Minibinder replacements against a DUF1885 family protein

The binder covered a largely helical surface of a DUF1885 family protein from Bacillales, along with neighbouring loops and strands. The surface mixed basic side chains with aromatic and other nonpolar ones, and the 63-residue minibinder lay across it with two helices.

Target sequence, possibly one domain of the protein: MKLQSAYIYFVDGSTAASASIDDVKAKFTRYVDMTTKTGKQLGWTYADAAFPYTLEERPDGKDAWFLLKGKDPNMYKAIVVGVGSKNENGSEKHYIQVSLPESATHGDKNKANEYCRYLARDYKAELHLFNNRIQYFQPRKP

Starting binder: SNFYANMDDEQEERLYLFLDILTEAVLIALYKGGASEEVQKFYSEQMQEIIDRVADEIYEARQ

Computed backbone of the complex, before any changes:
Amino acid sequence: MKLQSAYIYFVDGSTAASASIDDVKAKFTRYVDMTTKTGKQLGWTYADAAFPYTLEERPDGKDAWFLLKGKDPNMYKAIVVGVGSKNENGSEKHYIQVSLPESATHGDKNKANEYCRYLARDYKAELHLFNNRIQYFQPRKP
Amino acid sequence: SNFYANMDDEQEERLYLFLDILTEAVLIALYKGGASEEVQKFYSEQMQEIIDRVADEIYEARQ
Repeated sequence: MKLQSAYIYFVDGSTAASASIDDVKAKFTRYVDMTTKTGKQLGWTYADAAFPYTLEERPDGKDAWFLLKGKDPNMYKAIVVGVGSKNENGSEKHYIQVSLPESATHGDKNKANEYCRYLARDYKAELHLFNNRIQYFQPRKP
Repeated sequence: SNFYANMDDEQEERLYLFLDILTEAVLIALYKGGASEEVQKFYSEQMQEIIDRVADEIYEARQ
């Protein structure tokens, strides 16, 4: 089965060299907190719209990935979030991978893009998007 | 632009958050209004392109 994936690469200038799956879960906790505060300031429940998923761990994903399962599957079905590395010129290049299953909705793709940008910005990382565009959030050298 | 080049991390986070809020409002309105899958896809892609363009402009301003 073919999954569409985006990758957040930890690069020189990133705030870390890698992230564990638990580190990434903590970033989603921060995202929910941030959007809850924004909703209170705006007088609406924006966090429900910003994060319409339940985070689910599966035994076969232990330490490697988790599922964001949509609360309203007509609009939001599923996003898979994982961590990994690859060998590149004799050194490990670490990444977060955000994947859309075949059944994913347009809502899932929109949220996956939002979450990819959030994670890449927060880690100051290099984002390789689903449409093969690359966005750079690491600081430039003066 | 000078603003893009000079944003601190908090200002940049707020800008993206606001763009995400606008995108969400558009897509929810289309969904609740019964827009077809094709219409939802079209606007989702347009909103993503706008945000990608903003990301590119911020990157260029910081070079």

Every structure and binding effect described here was predicted by computer rather than measured. A script chose the replacements, all of them in the binder. Each candidate was built on and compared with the template, meaning the best design up to that point.

Candidate 1. With E12I + E13D, the binder was predicted to bind about equally well. In the first helix, Ile12 rested against target Arg121 as Glu12 had. The shorter Asp13 kept the salt bridge to Arg121 but no longer reached target Arg30 or Met34, suggesting that those contacts were dispensable. The template was unchanged.

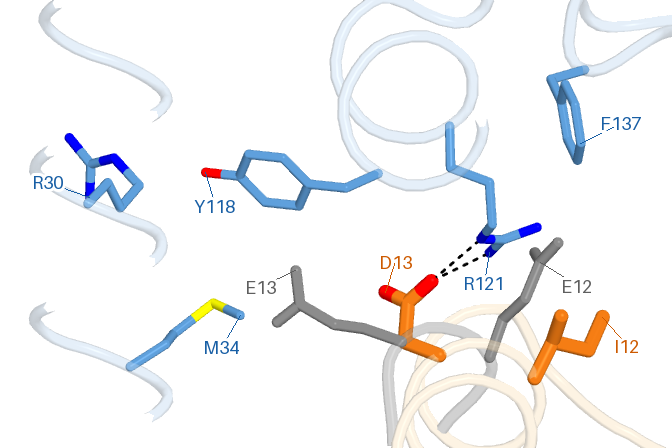
E12I + E13D near target Arg30, Met34 and Arg121, with old side chains in gray, new ones in orange and target residues in blue. Each close-up shows one of several predicted models, with close polar atoms joined by dashes; the text goes by what most predictions agree on, which may be fewer bonds.

Candidate 2. Y31H + D52F seemed favorable to predicted binding and became the template. In the second helix, Phe52 gave up the Asp52 salt bridge to target Arg133 but lay against Asn113, Leu129 and Arg133, with a backbone hydrogen bond to Gln135. His31 lost the tyrosine's contact with target Met75. Covering leucine and the arginine's hydrocarbon stem with a ring plausibly helped, although neither replacement was tested alone.

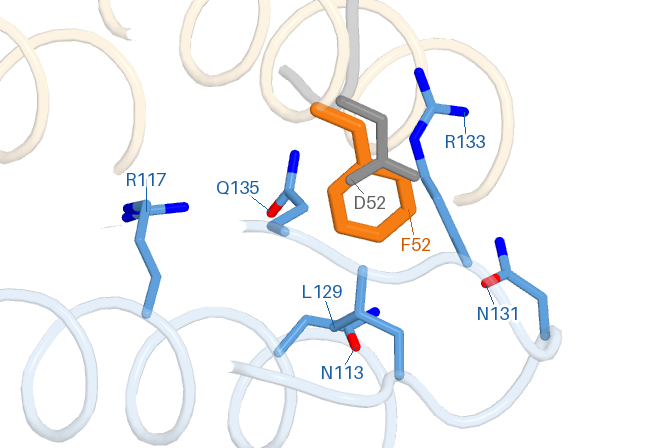
D52F among target Asn113, Leu129, Arg133 and Gln135.

Candidate 3. Per the model, E24K + L27R probably lowered affinity sharply. No reliable complex emerged, and the pair was dropped. In the first helix, Glu24 had formed a salt bridge with target Lys111 and a hydrogen bond with Tyr76, while Leu27 had touched Asn110. Two new positive charges near Lys111 may have been repulsive, despite the nearby target Glu114.

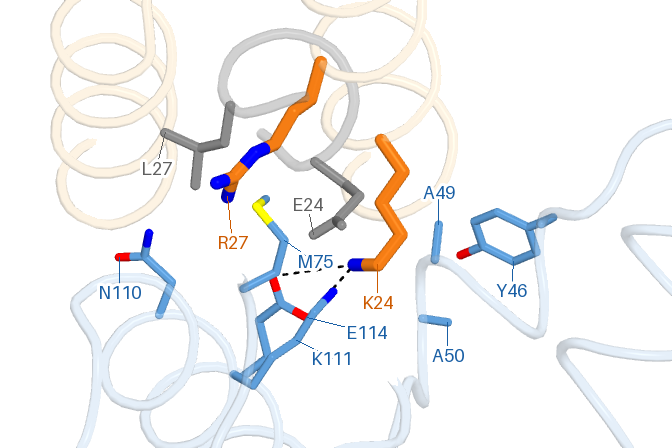
E24K + L27R near target Met75, Asn110, Lys111 and Glu114.

Candidate 4. In the simulation, I21V + Y59K appeared to compromise binding severely, leaving the binder's placement uncertain. Ile21 had sat against target Leu42, Trp44 and Tyr46, and Tyr59, late in the second helix, against Tyr136. Both replacements may have weakened packing on aromatic residues, and neither was kept.

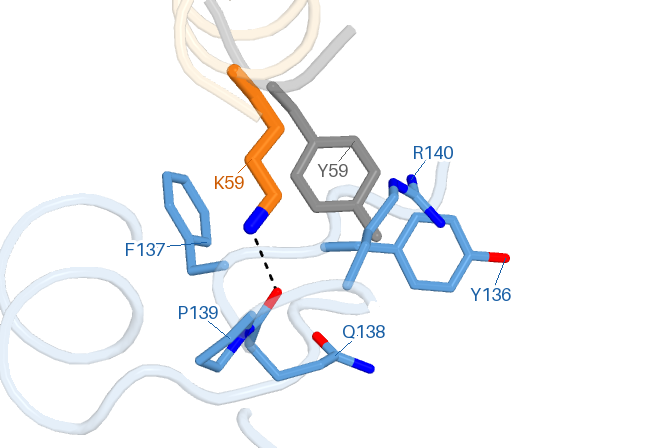
Y59K beside target Tyr136, Phe137 and Arg140.

Candidate 5. E13N + I51V: essentially no change in predicted binding, and none to the template. Asn13 exchanged salt bridges with target Arg30 and Arg121 for one hydrogen bond to Arg121, so a charge here looked unnecessary. In the second helix, Val51 still leaned on target Arg117 despite being one carbon smaller.

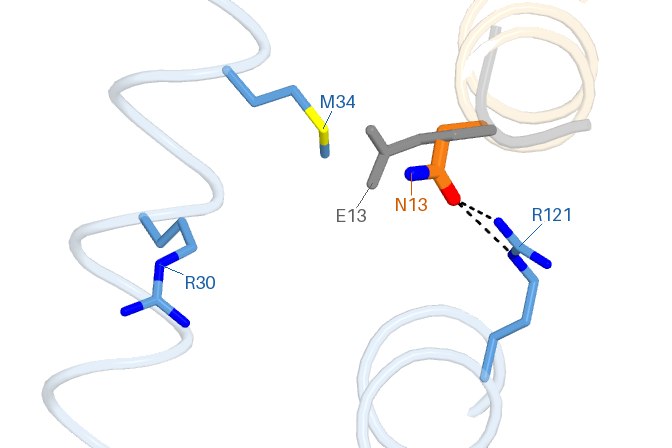
E13N facing target Arg30, Met34 and Arg121.

Candidate 6. When E37P + K41E was made, the binder was expected to bind about as well as before. Both original residues, early in the second helix, had only grazed target His106. Pro37 made no lasting contact, whereas Glu41 settled against the histidine. Proline is often tolerated at the start of a helix, which may explain the low cost. The pair was not adopted.

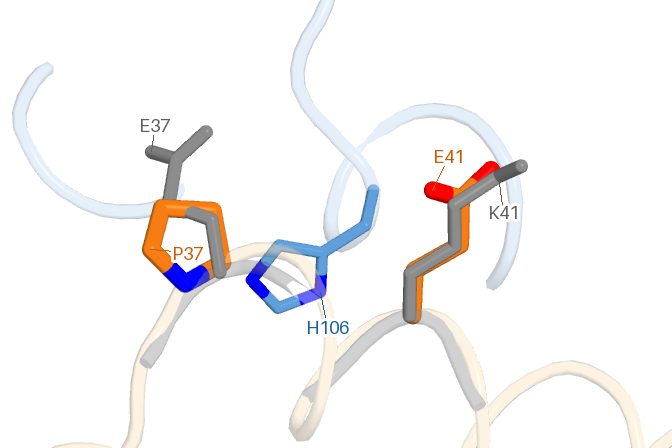
E37P + K41E near target His106.

Candidate 7. Placed in the template, E24F + F52R seemed highly unfavorable to modelled binding and was discarded. Phe24 could not reproduce the glutamate's bonds to target Tyr76 and Lys111, and Arg52 put a positive charge where the ring had met target Arg133. Either could have been responsible, but no dependable arrangement was found in which to check.

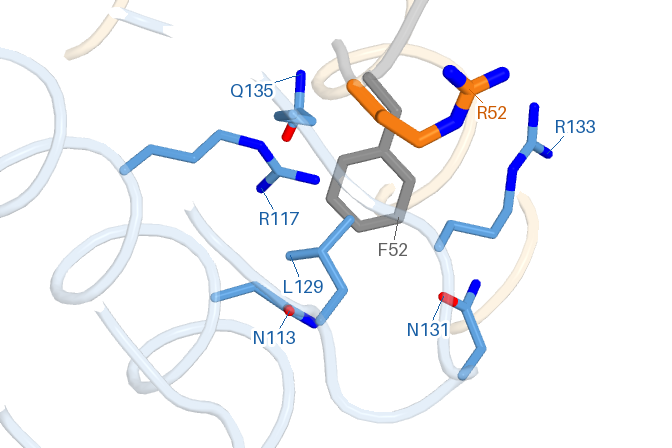
F52R near target Asn113, Leu129 and Arg133.

Candidate 8. According to the model, D9E + E13Q probably did not alter affinity, so the template stayed. Early in the first helix, Glu9 only brushed target Arg121, with which Asp9 had shared a backbone hydrogen bond. Gln13 kept the contact with target Met34 and hydrogen-bonded to Arg121. Losing the salt bridges at position 13 again seemed to cost little.

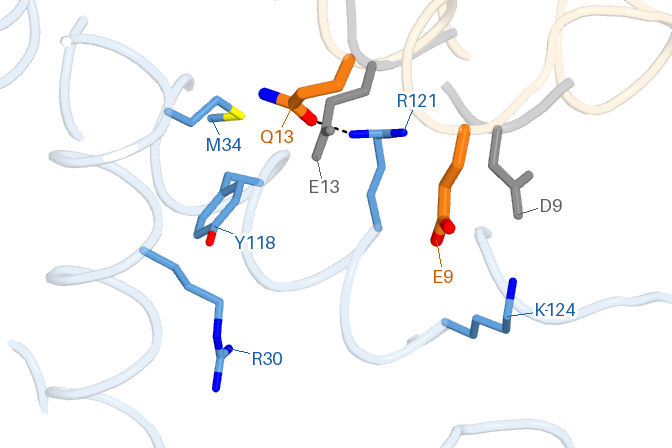
D9E + E13Q near target Arg30, Met34 and Arg121.

Candidate 9. F52Y + Y59E appeared to weaken binding in the prediction and was set aside. Tyr52 still met target Leu129 and Arg133 and added Asn131, but lost Asn113 and the backbone bond to Gln135. Glu59 stayed against target Tyr136 and gained a salt bridge to Arg140. That ion pair apparently could not offset a shifted ring at 52, a missing ring at 59, or both.

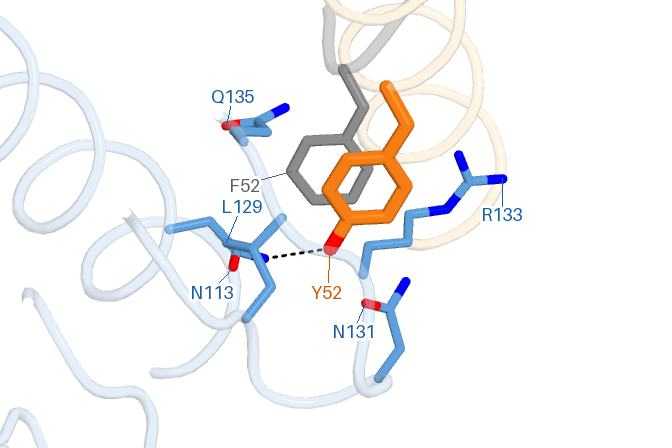
F52Y among target Leu129, Asn131, Arg133 and Gln135.

Candidate 10. E49K + A55H: a much worse binder by prediction, and not retained. In the second helix, Lys49 lost the glutamate's salt bridge to target Arg133. His55 reached target Gln135, Phe137 and the backbone of Tyr136, far more than alanine had, while Phe52 slipped off target Asn113. Charge reversal near the arginine or crowding by the histidine may have outweighed the new contacts.

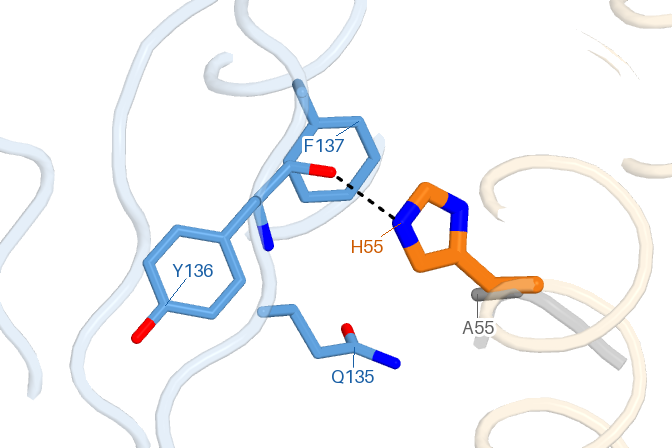
A55H against target Gln135, Tyr136 and Phe137.

Candidate 11. With E13A + F52W, the binder was computed to bind about equally well, and the template stood. Ala13 scarcely reached target Arg121, adding to the evidence that this position mattered little. Trp52 covered target Leu129, Asn131, Arg133 and Gln135 and preserved the backbone bond to Gln135. The site seemed to accept a larger ring without rewarding it.

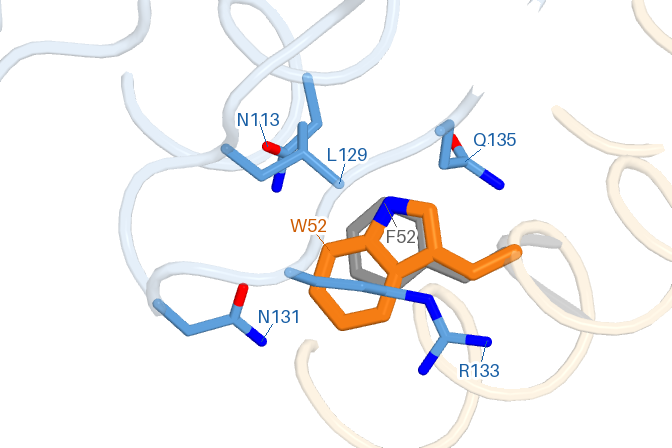
F52W among target Leu129, Asn131, Arg133 and Gln135.

Candidate 12. E37D + V54I seemed to favor binding in the model, and both entered the template. Asp37 rested on target His106 and formed a backbone hydrogen bond with it, where glutamate had hardly made contact. Position 54 had no stable target contact before or after, so any effect there was presumably indirect. Binder Glu24 also gained a hydrogen bond to target Asn110. The two replacements' shares could not be separated.

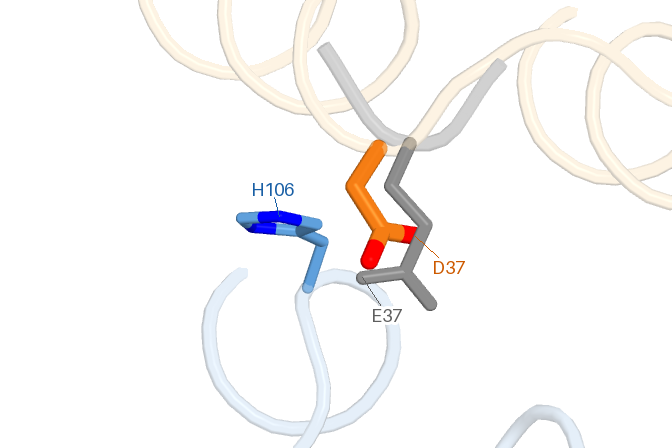
E37D beside target His106.

Candidate 13. Per the model, I51V + E60K probably reduced affinity, and the pair was rejected. Val51 remained on target Arg117, but Lys60, near the binder's C-terminus, lost the glutamate's salt bridge to target Arg140. Since I51V had been tolerated in candidate 5, the charge reversal was the likelier cause, although the template and partner replacement differed.

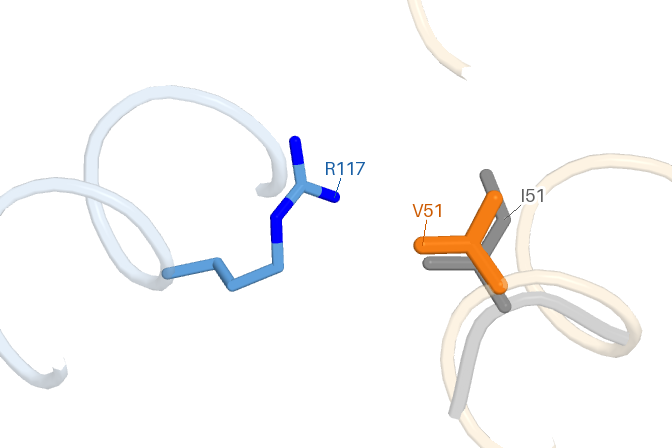
I51V against target Arg117.

Candidate 14. E12D + D56E appeared to compromise computed binding and was not carried forward. Glu12 had both lain along target Arg121 and formed a salt bridge with it, and the shorter Asp12 did neither. Position 56 only skimmed target Gln135 with either acid. As isoleucine had been tolerated at 12, the lost packing may have mattered more than the lost ion pair.

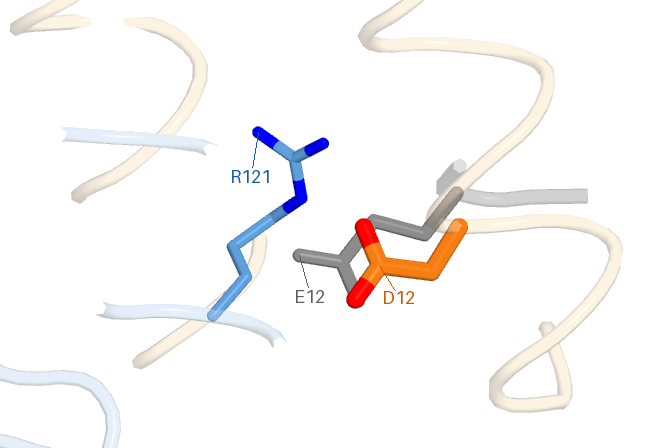
E12D near target Arg121.

Candidate 15. E12Q + I21Q: a far worse predicted binder, which left the template as it was. Gln12 lost hold of target Arg121. Gln21 touched target Leu42, Trp44 and Tyr46 and made a backbone hydrogen bond with Tyr46. It therefore did not lack contacts, but burying a polar amide in this hydrophobic patch was plausibly costly.

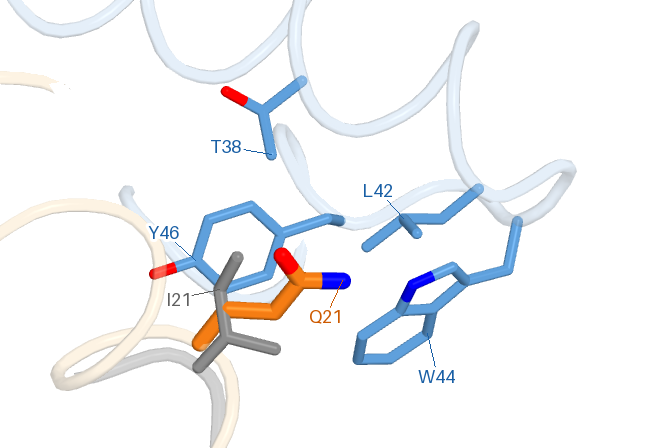
I21Q among target Leu42, Trp44 and Tyr46.

Candidate 16. When I21V + L27I was made, the binder was expected to bind less well, and neither replacement was kept. Val21 still reached target Trp44 and Tyr46 and added Leu42, so its contacts showed no obvious defect. Ile27 lost the leucine's contacts with target Met75 and Asn110, and binder Glu24 lost its bond to Asn110. Branching closer to the backbone may have left position 27 short of the target.

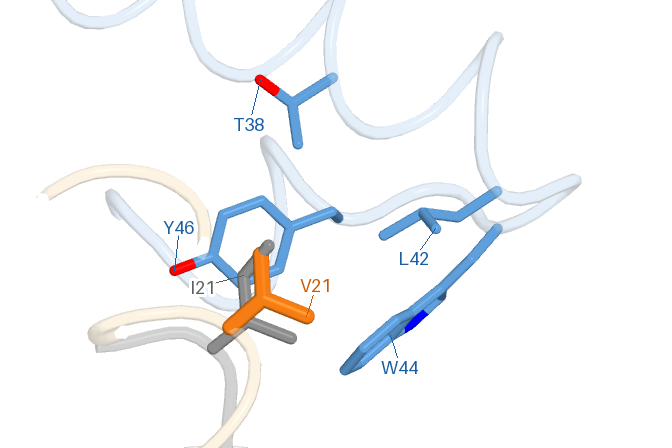
I21V among target Leu42, Trp44 and Tyr46.

Candidate 17. H31V + S44L seemed favorable to predicted binding and became the template. Val31 lay against target Met75, as histidine had in the preceding template. In the second helix, Leu44 packed against target His106 and Asn110, which the small serine had hardly reached, and binder Asp37 and Gln40 made further contacts with His106. Filling this gap was a plausible source of the gain, though Val31 may also have contributed.

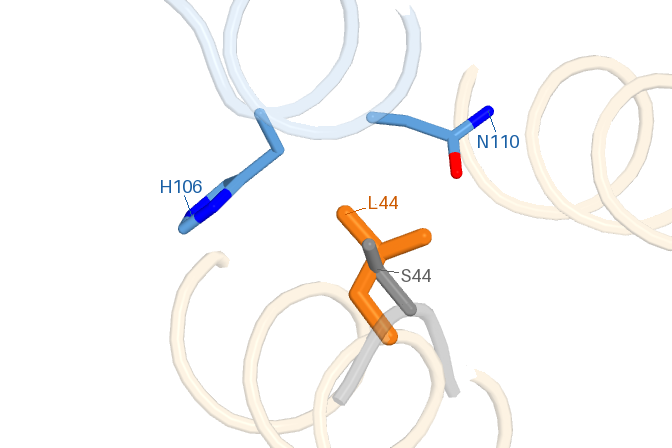
S44L beside target His106 and Asn110.

Candidate 18. According to the model, I21F + D56K probably cut affinity steeply, and the pair was dropped. Phe21 extended beyond target Trp44 and Tyr46 to Ala49 and Ala50, while Lys56 lost the aspartate's faint contact with target Gln135. The binder docked differently, perhaps because the ring was too bulky for the isoleucine's place.

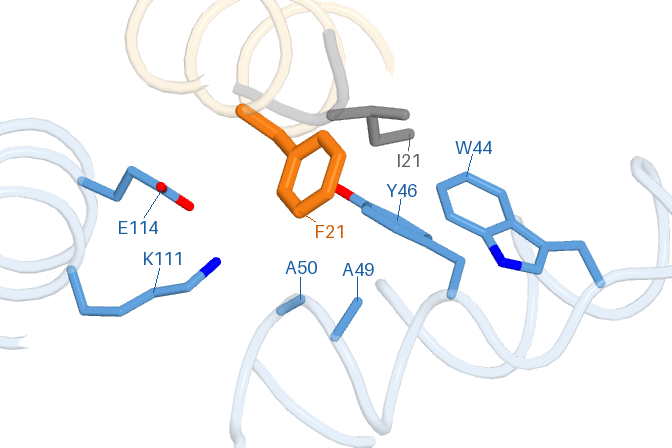
I21F near target Trp44, Tyr46, Ala49 and Ala50.

Candidate 19. L17P + I21F appeared to impair modelled binding greatly and was not adopted. Leu17 had rested on target Thr38, whereas Pro17 moved against target Tyr31 and Thr35. Phe21 lost target Trp44, and binder Asp20 swapped its salt bridge from target Arg117 to Lys111. A mid-helix proline, which removes a backbone hydrogen bond, may have combined with the bulky ring to displace the first helix.

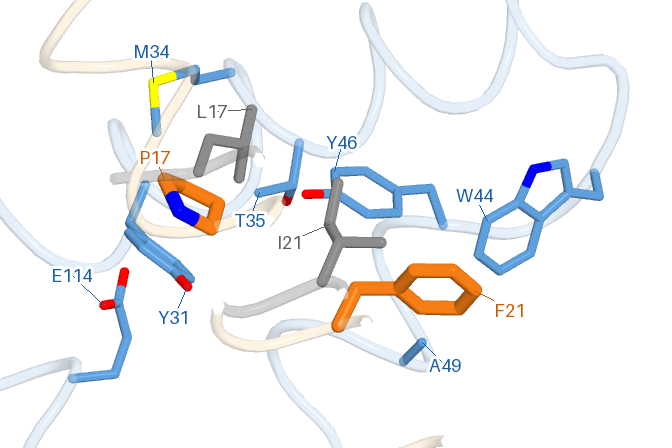
L17P + I21F near target Tyr31, Thr35, Trp44 and Tyr46.

The best design overall was candidate 17, which carried Y31V + E37D + S44L + D52F + V54I relative to the start. It was predicted to bind far better than the starting binder, and its interface was modelled with confidence.

Final binder: SNFYANMDDEQEERLYLFLDILTEAVLIALVKGGASDEVQKFYLEQMQEIIFRIADEIYEARQ

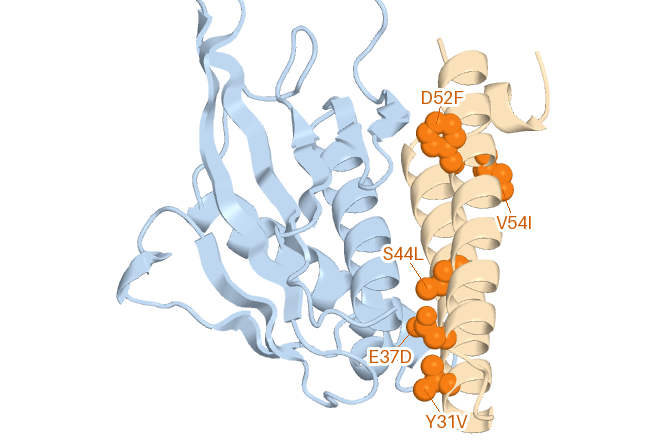
The final complex, with the target in pale blue, the binder in pale orange and side chains that differ from the start as orange spheres.

Because replacements came in pairs, the preferences at single positions remained inferences. On the first helix, the predictions favored a medium aliphatic side chain, isoleucine, at 21 against target Trp44 and Tyr46, and glutamate at 24 for target Tyr76, Asn110 and Lys111. Leu27 and Val31 covered target Met75, and position 12 seemed to need a side chain that packed on target Arg121. Position 13 was permissive.

On the second helix, the predictions favored Asp37 and Leu44 around target His106, and phenylalanine or tryptophan at 52 over target Leu129 and Arg133. They also supported keeping Tyr59 against target Tyr136, and glutamates at 49 and 60 opposite target Arg133 and Arg140.

The changes to avoid, as far as the predictions went, were new positive charges facing the target's lysine and arginines, a smaller, polar or aromatic residue at 21, and proline in the middle of the first helix.